# Side-chain replacements in a nanobody against a Chitinophaga GLPGLI family protein

The target is a GLPGLI family protein from Chitinophaga, possibly a single domain of it. The binder is a 122-residue nanobody, numbered sequentially along its chain rather than by an antibody scheme.

Target sequence: MRTLYILIAVCLLGIQSLTAQQRFPSSGTITFEKTINMHAYINKRIKERPDDGMSKQFFESWRNSNPQFKRLNAKLSFAANRTLFTPMPDPGAQDFMSNSPGVYQANLIYTDLTTGLYTCQKQVYGDNMLINDTARAIQWKITSETREIAGYQCRRANAIVMDSIYVVAFYTDQIHVSGGPESFTGLPGMILGIALPHDNVTWFATNVDLTSVPATSIVPPKKGMPVTAAGMKEKIKSVWGNNGGSYIWWLLL

Starting nanobody: QVQLQESGGGLVQAGGSLRLSCAASGSIYKILMNGWYRQAPGKEREFVATIERDGKTDYADSVKGRFTISRDNAKNTVYLQMNSLKPEDTAVYYCAVALFDEFDFSGLEDYWGQGTQVTVSS

Predicted starting complex, target first:
Amino acid sequence: MRTLYILIAVCLLGIQSLTAQQRFPSSGTITFEKTINMHAYINKRIKERPDDGMSKQFFESWRNSNPQFKRLNAKLSFAANRTLFTPMPDPGAQDFMSNSPGVYQANLIYTDLTTGLYTCQKQVYGDNMLINDTARAIQWKITSETREIAGYQCRRANAIVMDSIYVVAFYTDQIHVSGGPESFTGLPGMILGIALPHDNVTWFATNVDLTSVPATSIVPPKKGMPVTAAGMKEKIKSVWGNNGGSYIWWLLL
Amino acid sequence: QVQLQESGGGLVQAGGSLRLSCAASGSIYKILMNGWYRQAPGKEREFVATIERDGKTDYADSVKGRFTISRDNAKNTVYLQMNSLKPEDTAVYYCAVALFDEFDFSGLEDYWGQGTQVTVSS
Repeated sequence: MRTLYILIAVCLLGIQSLTAQQRFPSSGTITFEKTINMHAYINKRIKERPDDGMSKQFFESWRNSNPQFKRLNAKLSFAANRTLFTPMPDPGAQDFMSNSPGVYQANLIYTDLTTGLYTCQKQVYGDNMLINDTARAIQWKITSETREIAGYQCRRANAIVMDSIYVVAFYTDQIHVSGGPESFTGLPGMILGIALPHDNVTWFATNVDLTSVPATSIVPPKKGMPVTAAGMKEKIKSVWGNNGGSYIWWLLL
Repeated sequence: QVQLQESGGGLVQAGGSLRLSCAASGSIYKILMNGWYRQAPGKEREFVATIERDGKTDYADSVKGRFTISRDNAKNTVYLQMNSLKPEDTAVYYCAVALFDEFDFSGLEDYWGQGTQVTVSS
């Protein structure tokens, strides 16, 4: 009697496990940690200023008084070949540098990986914009280098975006979704790591939770002035002209 | 937007003292740092002293111990007390601020006063 109930219970547990494996892993939630080397970021800004002045003095003082690394969290939810990238609040960020686009952007990004269309709610200095466009076509070069990220075996791929921005990605084919953090997509598996090695920033997965996510929760954001990516670029240029210089691409990323 | 009004320059004998003032008005909430620079004839403009919002100060080595920067927040005025003046302190002294600019991707803009002459005679 007792042995029969144990055998039935073991069989039922086995059946449930097999059923779950057959339906996944195409749904879940990933926590990303964005890391910025703030001292390297500041050093670059100092080098780009032609003369000594109050702004250079401020950057030097800030660097001397603040940690080298800043860390910010975000979540990526995925289901039904769609992704939603959600920035998490920074409870400690109140200083001037926390509002720089090279440090923080509250990008809420929906991507339909089947159609290649995305919707991004982006805040540009207090103005909400709602970008609807085709996801950037990234020309990845997949390599043989591997590394483990968040318990997953990942493969390195390299690309150049916007003609000058070097991107290193690490993706896993153990998650059959061609998504990633921010707007990085288009590899044969989930991107769990991004590095911009010349721009002092990385995104790495710190937790992968494959608990199923309702597809009805993966929906486009709706707030902001509707624009295309080209329309947003024109608006940024009309406000900033050349003042943003080599860093305007942060808003376009 | 921000206006800076300097005063307090003049002629003084070596060993003497002067106090420079810089009153700020307009969009003063944008000021992240106040300071003083100076330019002697035939030389490049050089850093003298700074004061941050939180009261942290910094000085050029050539003036440390002789000059003191301070701020009166009620008057929005920054002072440079210059003691034990030497002939090599002779220069035009510029009040300056670092402003944040919400639309400049680099994040900061410098703004300068017109300058005030300080002459230290032997």

The site comprises a target helix carrying M54, S55, Q57, F58, F59 and S61, loop residues including R49, G53, F96 and P101, and the helical W240. All three CDRs and part of the nanobody framework contact it. Every structure is computed, and every effect comes from comparing predicted interfaces rather than from measurement. Each trial modifies the template, the best design up to that point.

## 1. N34Y+K56L

Modelled in complex with the target, the N34Y+K56L variant appears to be a weaker binder. In the template, binder N34 (CDR1) grazes target M54, and binder K56 (CDR2) hydrogen-bonds to target S65. The variant cannot be placed reliably. Leucine has no side-chain donor and tyrosine may crowd the helix, so either could be responsible. The template is unchanged.

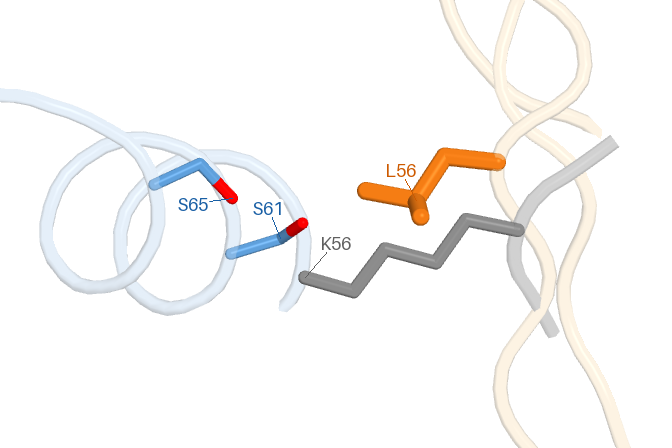
K56L near target S61 and S65, with the old side chain in gray, the new one in orange and target residues in blue. The close-ups each come from a single predicted structure, whose polar contacts are dashed; a bond that most other predictions lack is treated as absent in the text.

## 2. N34T+D104R+G107Q

With N34T+D104R+G107Q installed, the nanobody is predicted to be a superior binder. Binder T34 stays marginal to target M54. In CDR3, D104 only brushes target W240 and N243, whereas R104 rests against N243. Binder Q107 reaches target Y247, where glycine had no steady partner.

Binder Y37 also gains contact with target D52 and a hydrogen bond to Q57, and binder S106 bonds to target S100, although binder D110 stops packing against target M54. The longer CDR3 side chains plausibly cover more surface, but no replacement is isolated. All three enter the template.

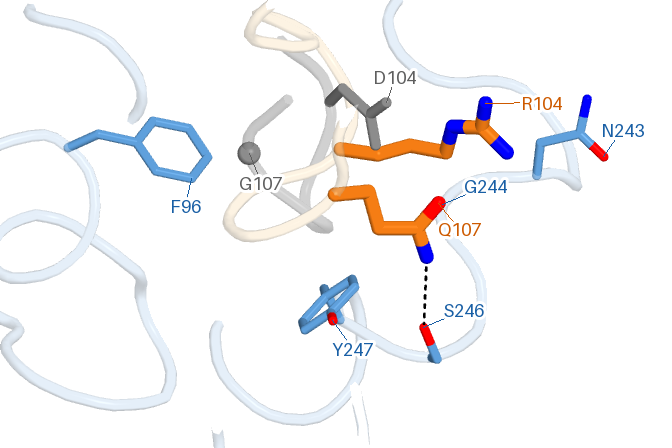
D104R and G107Q with target F96, N243, G244, S246 and Y247.

## 3. F100M+E102R

The computed outcome of F100M+E102R, both in CDR3, is a gain in binding. Flexible, nonpolar M100 keeps the contact that phenylalanine made with target F96. Binder E102 lightly touches target Y125, while R102 has no consistent partner. The pose shifts, but these contacts do not explain the gain. Both replacements are carried forward.

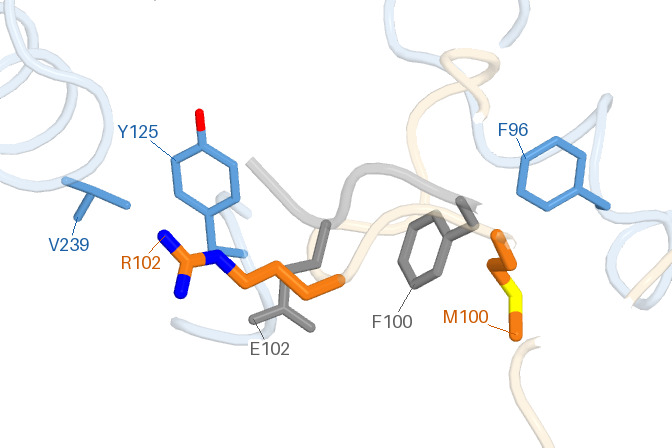
F100M and E102R with target F96, Y125 and V239.

## 4. D58N+F105L

The predicted effect of D58N+F105L is favorable for binding. Binder position 58 (CDR2) loses its charge and moves from no stable contact to a slight one with target Q57. In CDR3, L105 keeps phenylalanine's contacts with target P101, Y125 and W240, giving up L251. This largely nonpolar patch therefore seems not to require an aromatic partner.

The pose shifts again, and target D52 gains a salt bridge to framework R45 and contact with framework W112, which may account for the improvement. The variant becomes the template.

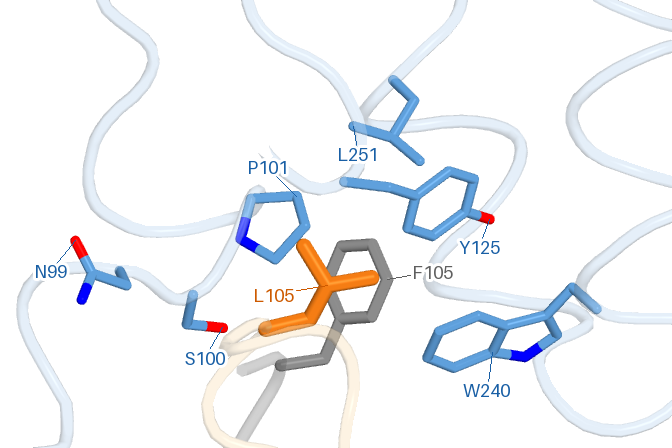
F105L among target N99, S100, P101, Y125, W240 and L251.

## 5. E52I+S106G

The modelled E52I+S106G variant is seemingly a much weaker binder. In the template, binder E52 (CDR2) hydrogen-bonds to target S61, and binder S106 (CDR3) lies against target M97 and S100. No dependable complex emerges for the variant. Isoleucine cannot accept the serine's hydrogen bond and glycine removes a side chain, but this trial cannot separate the two effects. Neither is retained.

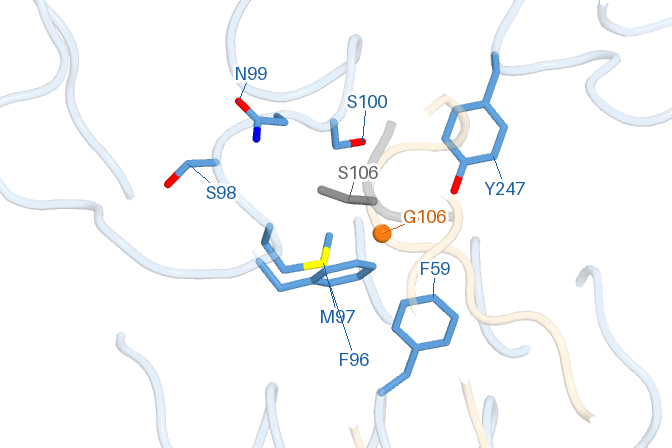
S106G, overlaid on the template's pose, near target F96, M97, S98, N99 and S100.

## 6. M33A+A98L

With M33A+A98L installed, the nanobody is expected to be a markedly inferior binder. Binder M33 (CDR1) covers target M54, Q57 and F58, whereas alanine only skims M54 and F58. Binder L98 (CDR3) extends alanine's contact with target M54 to S55 and F58.

New contacts form from binder E52, N58 and S106 to target F58, S61 and Y247, respectively. However, binder L32 loses target F58, and binder Y37 no longer packs against target D52 and G53. Moving bulk from CDR1 to CDR3 apparently spoils the fit around the helix. The template stands.

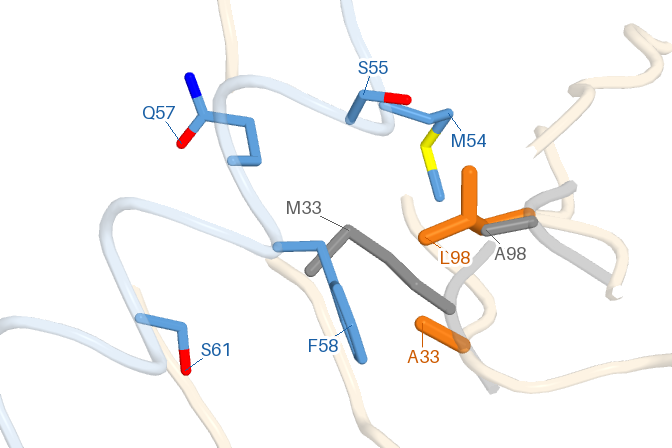
M33A and A98L beside target M54, S55, Q57, F58 and S61.

## 7. E52W+L105H

The predicted outcome of E52W+L105H is a large loss of binding, with the nanobody's position left uncertain. Tryptophan replaces the binder carboxylate that bonds to target S61 with a bulky ring. Histidine brings polar atoms to the site where binder L105 meets target P101, Y125 and W240. Either could be costly, and both are discarded.

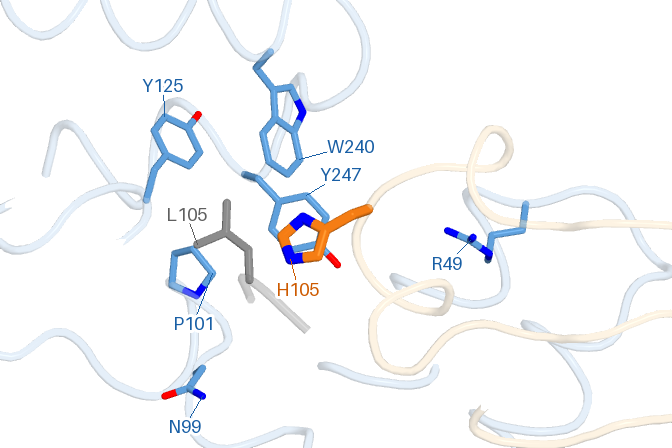
L105H, overlaid on the template's pose, near target N99, P101, Y125 and W240.

## 8. E52L+K56H

The computed effect of E52L+K56H is strongly unfavorable for binding, and no reliable pose results. In the template, binder E52 bonds to target S61, and binder K56 to both S61 and S65. Leucine cannot make such side-chain bonds, and histidine lacks lysine's reach. The serines probably suit long, polar partners, and the template keeps them.

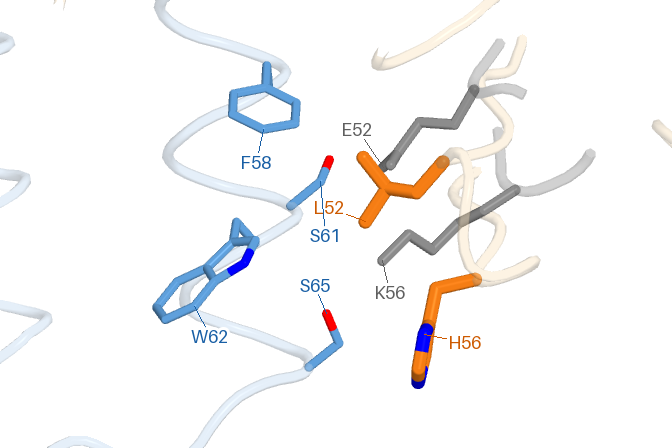
E52L and K56H facing target F58, S61, W62 and S65.

## 9. L105Y+L108W

In the modelled complex, the L105Y+L108W variant appears far weaker as a binder and has no well-defined placement. Binder L108 (CDR3) normally nestles among target S55, F58, F59 and F96, with its backbone bonded to R49. Tryptophan may overfill this space. Binder position 105 has already accommodated phenylalanine, so ring size alone is a less likely problem there, although tyrosine's hydroxyl could be. Both leucines stay.

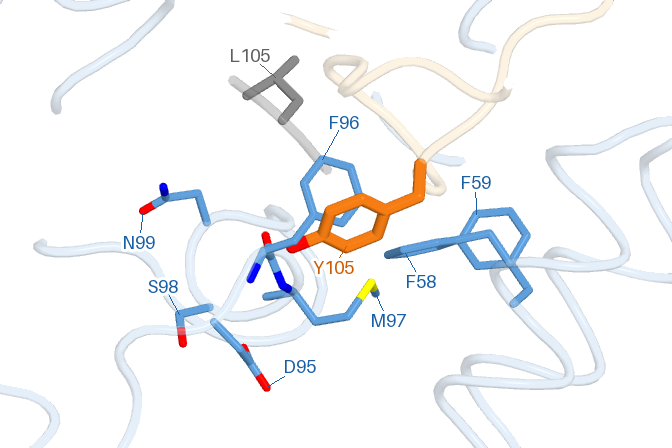
L105Y, overlaid on the template's pose, with target F58, F59 and the loop from D95 to N99.

## 10. F103W+L108Y

With F103W+L108Y installed, the nanobody is predicted to be a greatly inferior binder. In the template, binder F103 (CDR3) contacts target Y125, V239 and W240, and binder L108 sits in its aromatic-lined pocket. Both replacements add bulk, and the resulting pose is not trustworthy. A second loss with a ring at binder position 108 suggests limited room, though F103W may contribute. Neither is adopted.

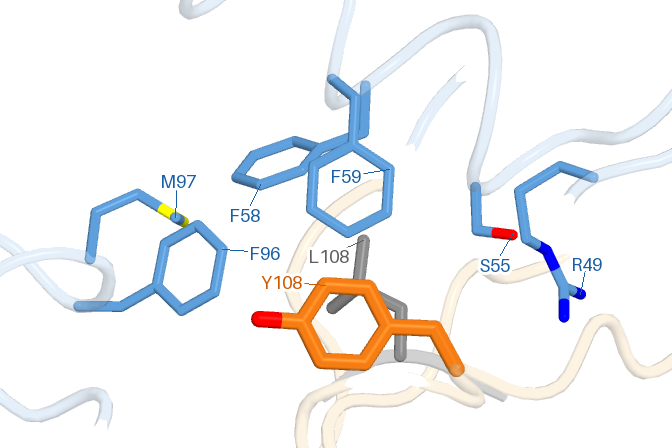
L108Y with target R49, S55, F58, F59, F96 and M97.

## 11. E52I+K56I+S106G

The expected outcome of E52I+K56I+S106G is a severe loss of binding, without a credible complex. The isoleucines remove the CDR2 groups that bond to target S61 and S65, and glycine removes the serine beside target M97 and S100. Because trial 5 already shows a large predicted loss without K56I, this result says little about the lysine. The template is unchanged.

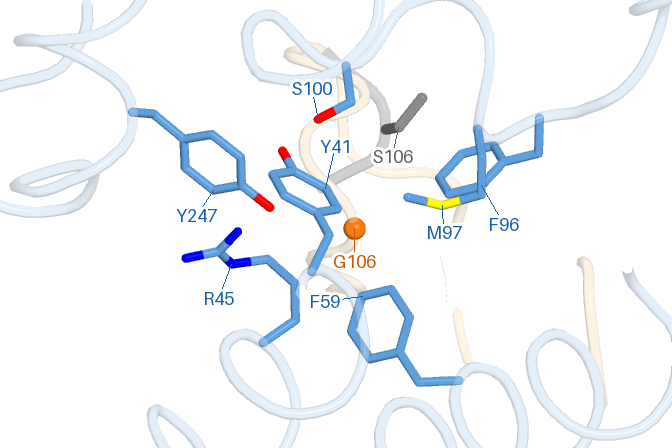
S106G, overlaid on the template's pose, with target F59, F96, M97, S100 and Y247.

## 12. V97A+S106G

The modelled effect of V97A+S106G is favorable for binding. Binder position 97 (CDR3) only grazes target M54, whether valine or alanine. Binder G106 trades serine's contacts with target M97 and S100 for a backbone-to-backbone hydrogen bond with F96. The backbones of binder R104 and L105 also gain bonds to target S100.

Glycine's conformational freedom may let CDR3 align with this target loop, although V97A could also contribute. Since S106G is tolerated here, E52I becomes the likelier cause of the losses in trials 5 and 11. Both replacements join the template.

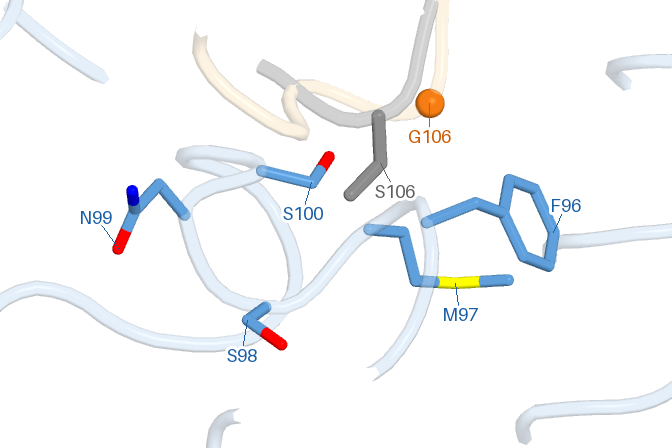
S106G alongside target F96, M97, S98, N99 and S100.

## 13. A96F+L105N

The A96F+L105N variant, modelled with the target, is seemingly a much weaker binder and cannot be positioned with confidence. Binder A96 (CDR3) lies against target M54, where a phenyl ring may not fit. Binder L105 now contacts target N99, Y125 and W240, and asparagine offers those aromatic rings less nonpolar surface. Both replacements are dropped.

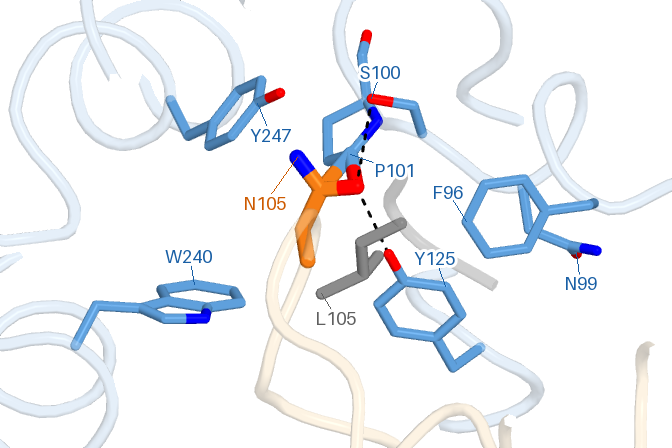
L105N with target N99, S100, P101, Y125 and W240.

## 14. L105Q+G106K

With L105Q+G106K installed, the nanobody is expected to be a far inferior binder, and its pose is unresolved. Glutamine again puts a polar group beside target Y125 and W240. Lysine adds bulk and restricts the backbone where binder G106 bonds to target F96. Either could disturb the pairing of the loops, and the template is retained.

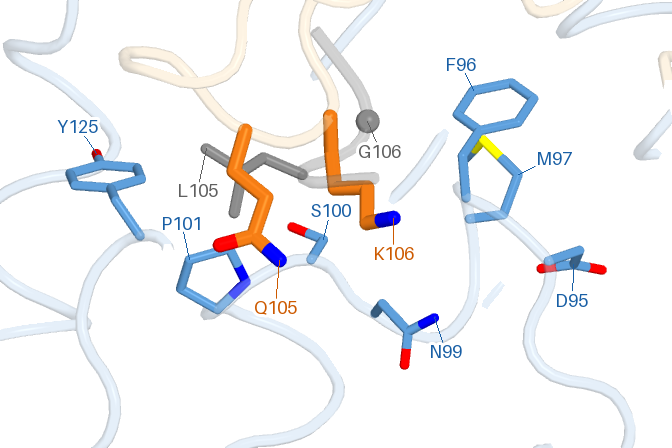
L105Q and G106K near target F96, M97, N99, S100 and Y125.

## 15. E52G+R104T+D110S

The computed outcome of E52G+R104T+D110S is a large loss of binding, with no reliable placement. Glycine eliminates the binder side chain that bonds to target S61. Binder R104 now leans on target F96 and pairs its backbone with S98, N99 and S100, an arrangement that short, branched threonine may alter.

Binder D110 (CDR3) forms a salt bridge with target R49 and hydrogen-bonds to S55 and to the backbone of M54 and S55. Serine lacks its charge. The three effects cannot be separated, and none of the replacements is kept.

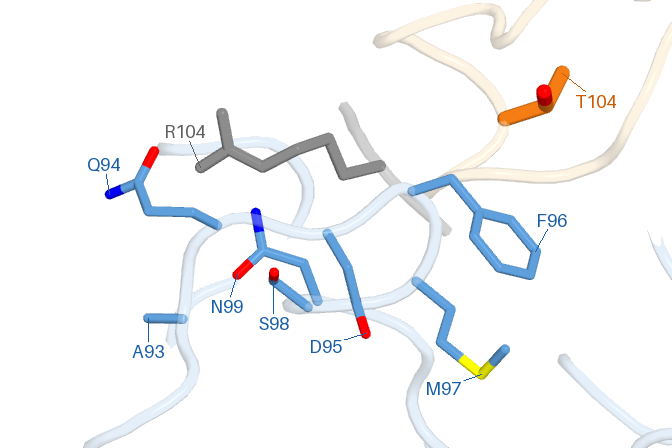
R104T, overlaid on the template's pose, beside the target loop from A93 to N99.

## 16. K56Y+D110H

The predicted effect of K56Y+D110H is strongly unfavorable for binding, and the complex is again uncertain. Rigid tyrosine replaces the binder lysine that reaches target S61 and S65. Histidine replaces the carboxylate of binder D110, which complements both target R49 and the backbone NH groups at the start of the helix. Either mismatch could explain the result, and the template stands.

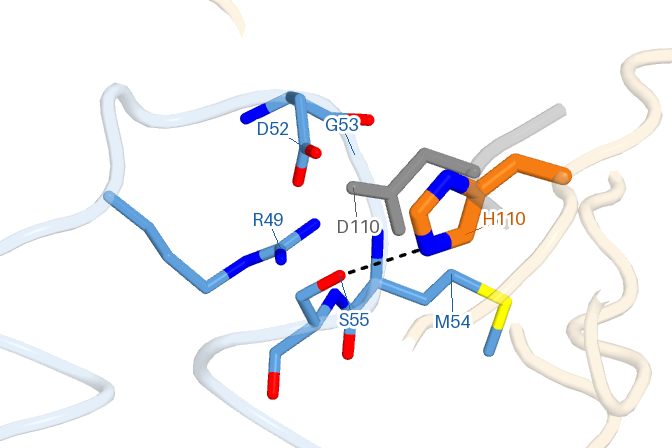
D110H with target R49, D52, G53, M54 and S55.

## The best design

The template from trial 12 is best overall, carrying N34T+D58N+V97A+F100M+E102R+D104R+F105L+S106G+G107Q. It is predicted to bind far better than the starting nanobody, with a confidently modelled interface.

Final nanobody: QVQLQESGGGLVQAGGSLRLSCAASGSIYKILMTGWYRQAPGKEREFVATIERDGKTNYADSVKGRFTISRDNAKNTVYLQMNSLKPEDTAVYYCAAALMDRFRLGQLEDYWGQGTQVTVSS

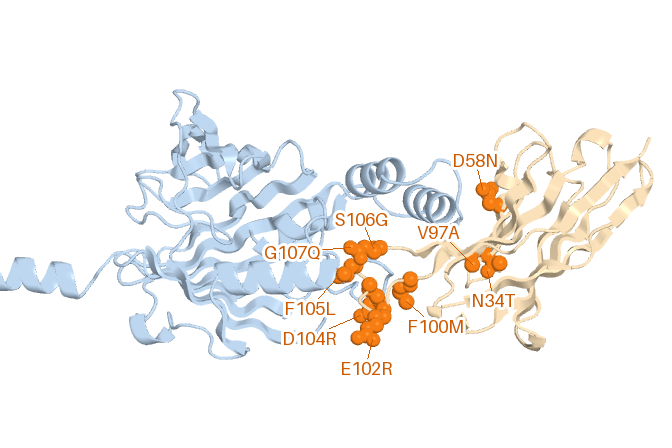
The final complex, with the target in pale blue, the binder in pale orange and side chains that differ from the start as orange spheres.

## What the target wants from a binder

Because every trial combines replacements, preferences at single positions are inferences. The predictions favor a close nonpolar fit around the target helix: binder L32 and M33 against target F58, small alanines at binder 96 and 98 against target M54, and binder L108 among target F58, F59 and F96.

Polar contacts flank this core. The models favor binder D110 at the start of the helix, E52 and K56 facing target S61 and S65, and framework Y37 and R45 engaging target Q57 and D52, respectively.

Along the target loop from F96 to S100, they favor backbone pairing with binder residues 103 to 106, including a flexible glycine at 106. Binder M100 and R104 cover target F96, nonpolar L105 meets target Y125 and W240, and binder Q107 reaches target Y247.

The predictions argue against losing the carboxylates at binder 52 and 110, replacing K56, shortening M33, adding bulk at 96, 98 or 108, and placing polar side chains at 105.